The target was a PaaI family thioesterase from Lactobacillaceae: MDLIKYLGIETIELTAQKVRLRLAVTPQVSQPAGLVHGGINCVLAETAASLGASYQLDKNQQAVGSQINTSHLCAVRQGWLWVQATPVRQGRRQEVWIARTYQKSPAETTSLSTVTLSIINST

The starting binder was a nanobody, numbered here sequentially along its chain: QVQLQESGGGLVQPGGSLRLSCAASGSTISDSFVGWYRQAPGKQREPVAISLRGGILSYAEPVKGRFTISRDNAQNKVYLQMNSLKPEDTAVYYCWLLGTSYYLKSWGQGTQVTVSS

The site combined a strand (target E10 to L14), helical surfaces (I4, K5 and T47 to Y55) and nearby loops. At the outset, binder F33, L52 and I56 covered the strand, while I50, W96 and K105 gathered around target Y55. Binder D31 formed a salt bridge with target K5. All structures and outcomes here came from computational prediction, and binding was never measured.

## Candidate 1: I29V/L104R

Predicted affinity increased over the starting design. In CDR3, L104 had rested against target Q62, whereas arginine hydrogen-bonded to it and lay along target K59. Position 29 in CDR1 made no lasting contact with either side chain. A better polar match at 104 was the likelier cause, although neither mutation was tested alone. Both entered the running best.

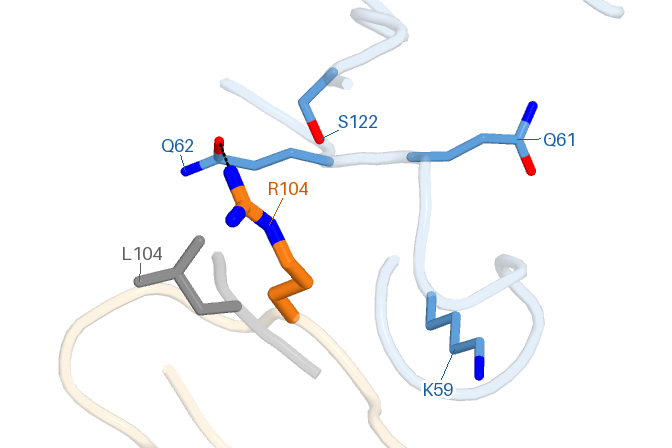
L104R beside target K59, Q61, Q62 and S122, with the old side chain gray, the new one orange and target residues blue. Each close-up shows one of several predicted models, with close polar atoms joined by dashes; only those that persist from model to model count as bonds in the text.

## Candidate 2: K105L

Predicted affinity decreased sharply, and the mutation was dropped. K105 in CDR3 had lain against target Y55 and hydrogen-bonded to its backbone. Leucine cannot donate that bond, which may have mattered in this background, but the complex was modelled too uncertainly to show what went wrong.

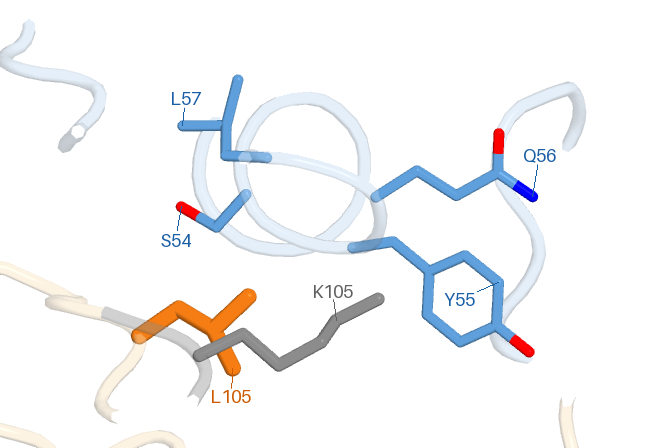
K105L with target S54, Y55, Q56 and L57.

## Candidate 3: R53T

This CDR2 mutation increased predicted affinity and was kept. R53 had placed a positive charge near target K5, while the short, neutral threonine had no persistent partner. Relief of charge repulsion probably explained the gain, which came even though binder L98 lost its packing against target S54.

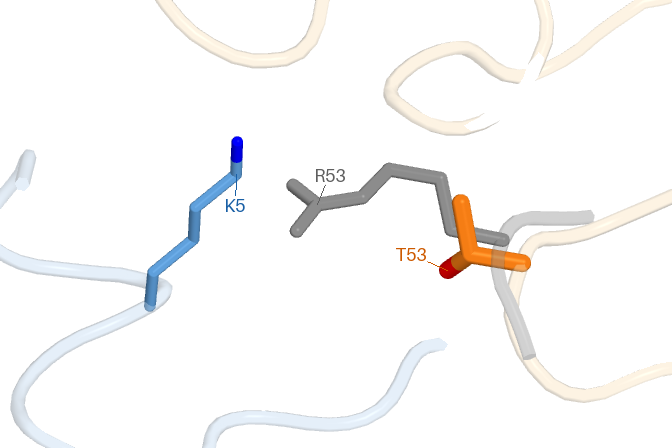
R53T near target K5.

## Candidate 4: L98P/S101T/R104K

A large decrease in predicted affinity ruled out this CDR3 combination. Binder L98 had grazed target L14, L51 and S54, S101 had hydrogen-bonded to target D2, and R104 had lightly touched target Q62 and S122. No reliable binding geometry emerged for the mutant. Proline restricts the backbone and could have distorted the loop, but its effect was not separated from the others.

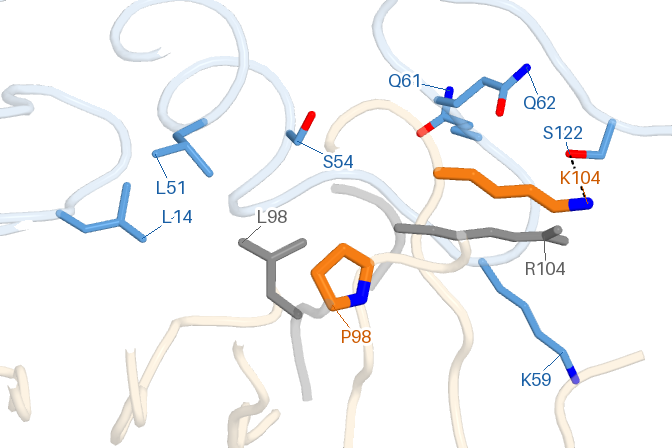
L98P and R104K with target L14, L51, S54, K59, Q61, Q62 and S122.

## Candidate 5: F33I

Predicted affinity was essentially unchanged, so the running best stood. Isoleucine at this CDR1 position retained the phenylalanine's contacts with target T11 and L51 and also touched L14. Elsewhere, binder T100 and Y102 gained contacts while Y103 lost target L51. The hydrophobic patch apparently did not require an aromatic ring.

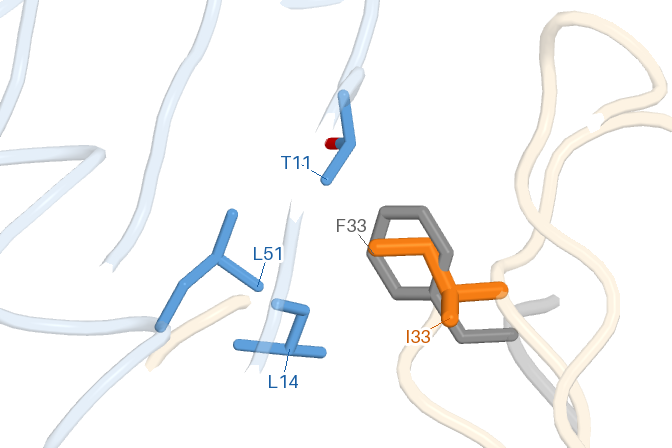
F33I with target T11, L14 and L51.

## Candidate 6: L52I

Here predicted affinity decreased steeply, and leucine was retained. L52 in CDR2 had spanned target T11, I12 and L14, but isoleucine only brushed T11. Binder I56 also lost target I12, and new contacts from binder L57 and L98 did not compensate. Isoleucine is an isomer of leucine that branches closer to the backbone, a shape that probably fitted the strand poorly.

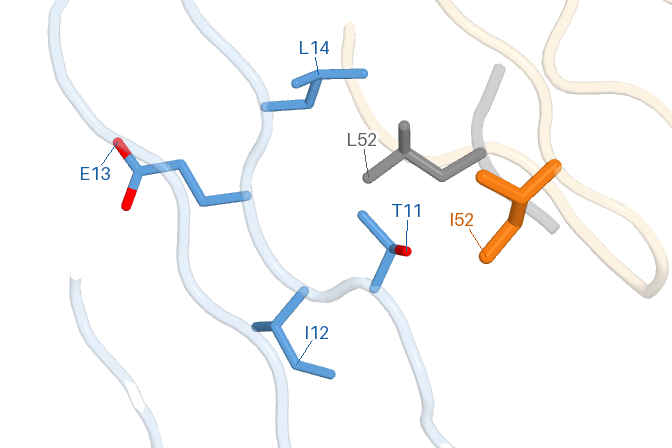
L52I with target T11, I12, E13 and L14.

## Candidate 7: Y102T

An increase in predicted affinity brought this mutation into the running best. Neither tyrosine nor threonine at this CDR3 position touched the target consistently, so the contacts offered no explanation. An effect on the loop's conformation was one possibility.

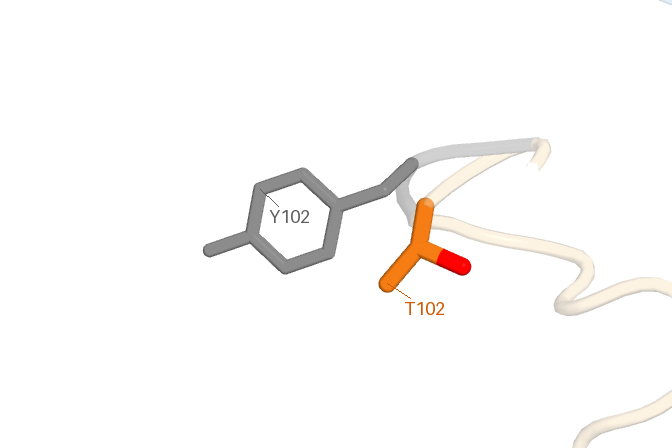
Y102T, with no target residue close enough to be drawn.

## Candidate 8: G99S/T100V/K105L

Together, these CDR3 mutations greatly decreased predicted affinity and were set aside. Binder position 99 stayed clear of the target, and V100 settled against target I4 where threonine had skimmed K5. L105 still touched target Y55 but lacked the backbone hydrogen bond, and binder S101 lost its bond to target D2. Those polar losses may have contributed, though no single mutation could be blamed.

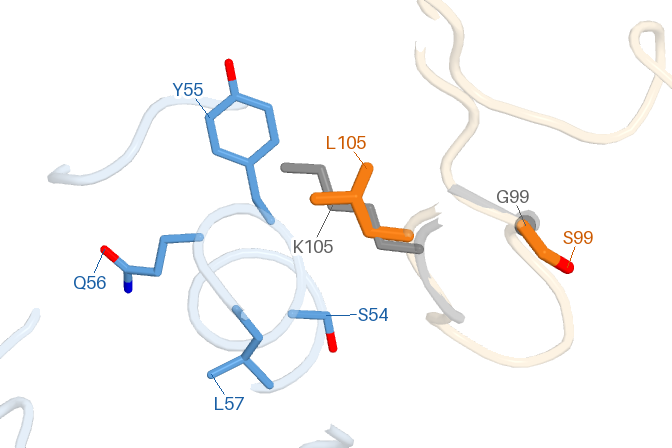
G99S and K105L, shown with target S54, Y55, Q56 and L57.

## Candidate 9: F33I/G54S/T100V

Predicted affinity increased, and all three mutations were carried forward. Binder G54 in CDR2 had made no stable contact, but serine hydrogen-bonded to the backbone of target T11, including through its own backbone. Neighboring binder T53 now bonded to both the backbone and side chain of T11. Binder I33 kept target T11 and L14 but not L51, V100 lightly touched target I4, T11, T47 and L51, and binder L52 lost target L14.

The exposed backbone of a strand offers well-aligned donors and acceptors, so the new polar network was a plausible source of the gain. G54S was never tested alone, however.

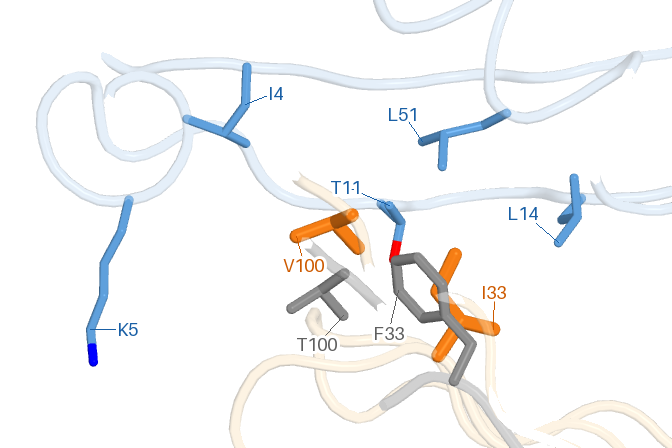
F33I and T100V with target I4, K5, T11, L14 and L51.

## Candidate 10: K105L

In this background, predicted affinity held roughly steady, and the running best kept its lysine. Leucine preserved the packing against target Y55 without the backbone hydrogen bond. Binder Y37 also reached Y55, while R104 lost a hydrogen bond to target S122. The contrast with candidate 2 suggested that an interface better anchored elsewhere depended less on K105.

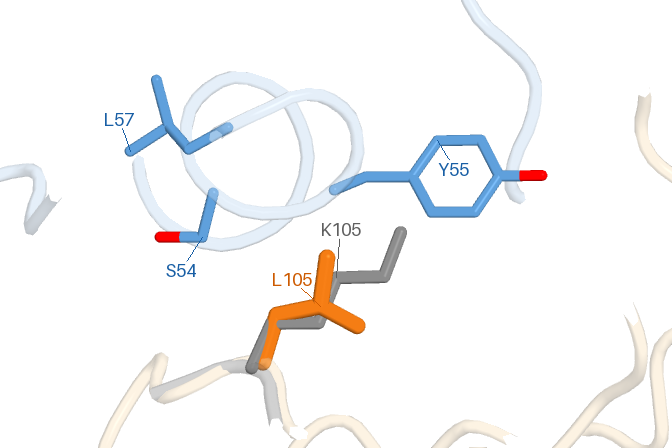
K105L with target S54, Y55 and L57.

## Candidate 11: G99S/K105L

The pair left predicted affinity about where it was and was not adopted. Binder S99, like glycine, only grazed target L51, and L105 again met target Y55 without bonding to it. Binder I33 and V100 gained contacts with target L51 and I4, respectively, while R104 let go of target S122. All the mutations of candidate 8 were now present, so their cost evidently depended on the surrounding sequence.

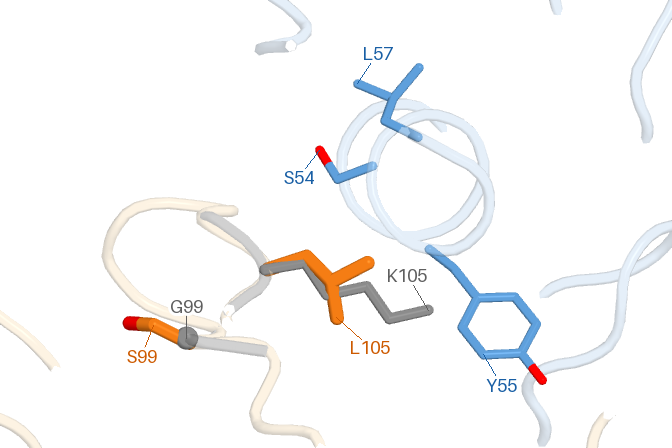
G99S and K105L, shown with target S54, Y55 and L57.

## Candidate 12: G99S

Alone, this mutation had no clear effect on predicted affinity, and glycine stayed. Binder position 99 remained at the fringe of target L51, and the serine hydroxyl found no partner on the target. The extra packing by binder I33 and V100 reappeared without evident benefit.

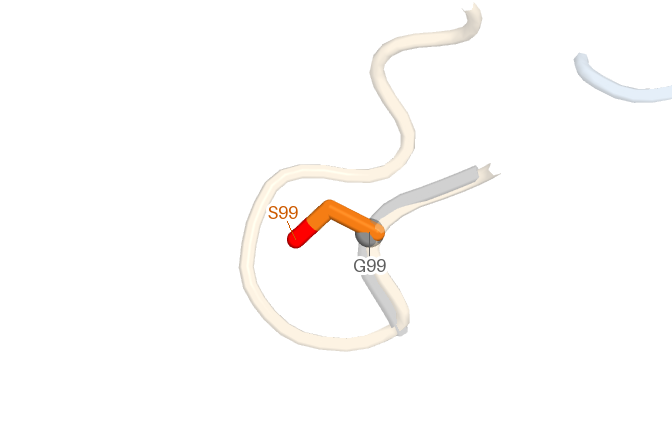
G99S, with no target residue near enough to appear.

## Candidate 13: S101A

Predicted affinity stayed level, leaving the running best in place. Binder S101 had both touched and hydrogen-bonded to target D2. Alanine gave up the bond but lay against target D2 and I4. The added nonpolar contact may have offset the loss, or the bond may have been worth little in competition with water.

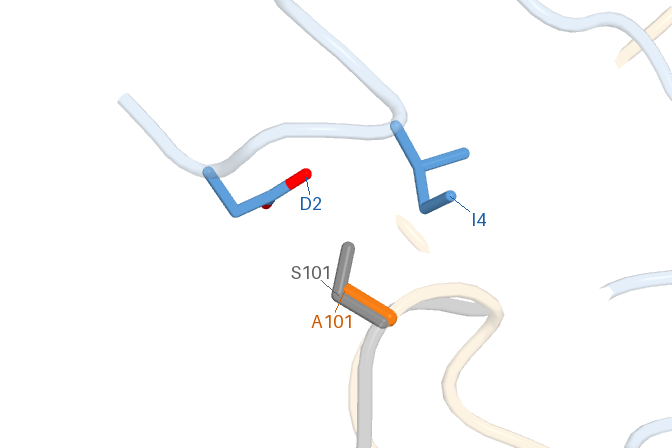
S101A with target D2 and I4.

## Candidate 14: I56R

No appreciable change in predicted affinity followed, and the mutation was not kept. Arginine at this CDR2 position maintained the contact with target I12, presumably through its aliphatic stem. It also brought a positive charge near target R20, and binder R104 lost its bond to target S122. Unlike the charge at binder position 53, this one carried no visible cost.

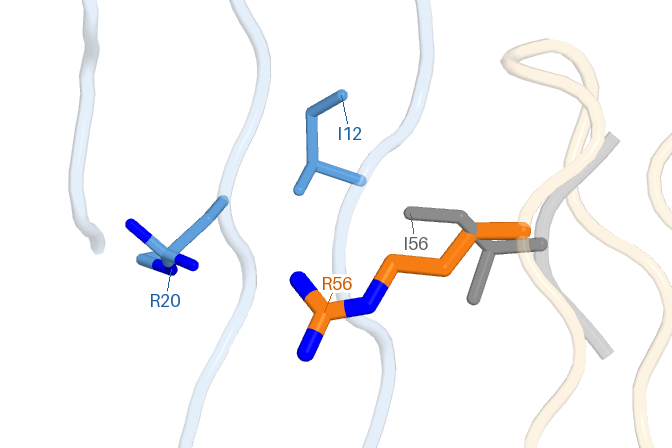
I56R with target I12 and R20.

## Candidate 15: S30K/K105L

This candidate matched the running best closely in predicted affinity and did not replace it. Binder position 30 in CDR1 engaged the target with neither serine nor lysine. L105 once more retained only the packing against target Y55, and the bond from binder R104 to target S122 disappeared. Both polar contacts appeared dispensable in this background.

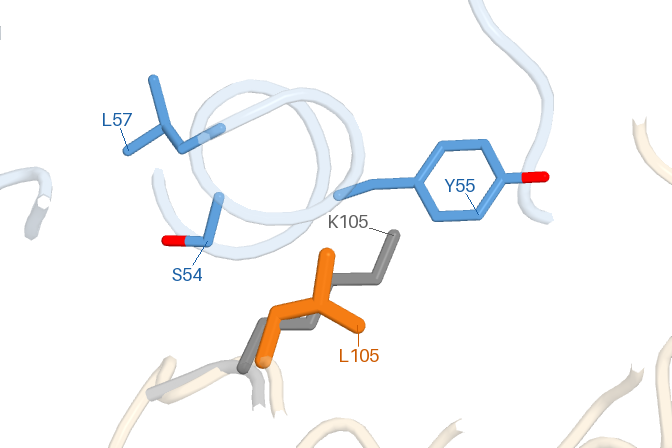
K105L beside target S54, Y55 and L57.

## Candidate 16: I33P/S106N

Predicted affinity decreased, and both mutations were discarded. Binder P33 touched target T11 and L14 as isoleucine had, while position 106 in CDR3 remained out of contact. Binder R104 lost target S122, but that loss had been tolerated before, and binder D31, L52 and L98 gained packing. The contacts therefore did not explain the result. Proline may have strained CDR1, but it was not tested alone.

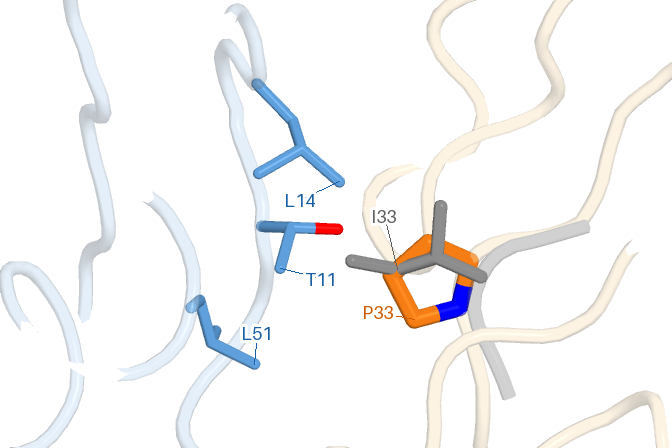
I33P with target T11, L14 and L51.

Candidate 9 was the best design overall, with a confidently modelled interface and predicted affinity far above the start. It carried I29V/F33I/R53T/G54S/T100V/Y102T/L104R.

Its sequence was: QVQLQESGGGLVQPGGSLRLSCAASGSTVSDSIVGWYRQAPGKQREPVAISLTSGILSYAEPVKGRFTISRDNAQNKVYLQMNSLKPEDTAVYYCWLLGVSTYRKSWGQGTQVTVSS

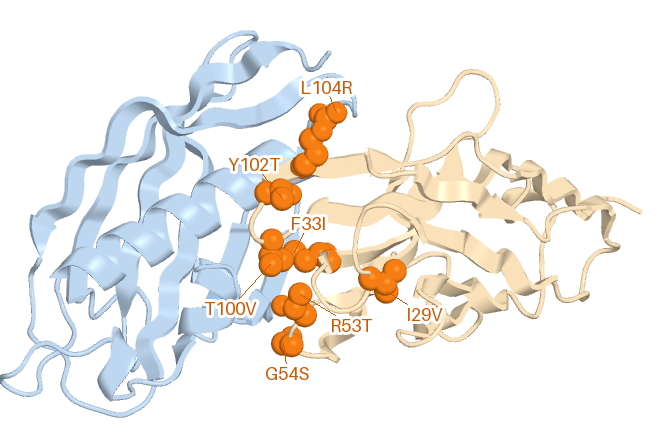
The final complex, with the target pale blue, the binder pale orange and side chains that differ from the start as orange spheres.

Along the target strand, the predictions favored hydrophobic cover beside a polar anchor. That meant leucine at binder position 52, phenylalanine or isoleucine at 33, and a side chain at 56 able to lie against target I12. Small hydroxyl-bearing residues at binder 53 and 54 hydrogen-bonded to target T11. Near target K5, the preferred design had a neutral residue at 53 and retained the salt bridge from D31.

On the helical side, binder I50, W96, L98 and K105 surrounded target Y55, Y103 covered target T47, S50 and L51, and W107 met target D58 and K59, although most of these binder residues were never varied. The best design had arginine at 104, facing target Q62, and threonine at 102, which was favored over tyrosine for reasons the contacts did not reveal. Lysine was the safer choice at 105, since leucine was tolerated only in the most improved background. The predictions argued against isoleucine at 52 and arginine at 53 and, less certainly, against proline at 33 or 98.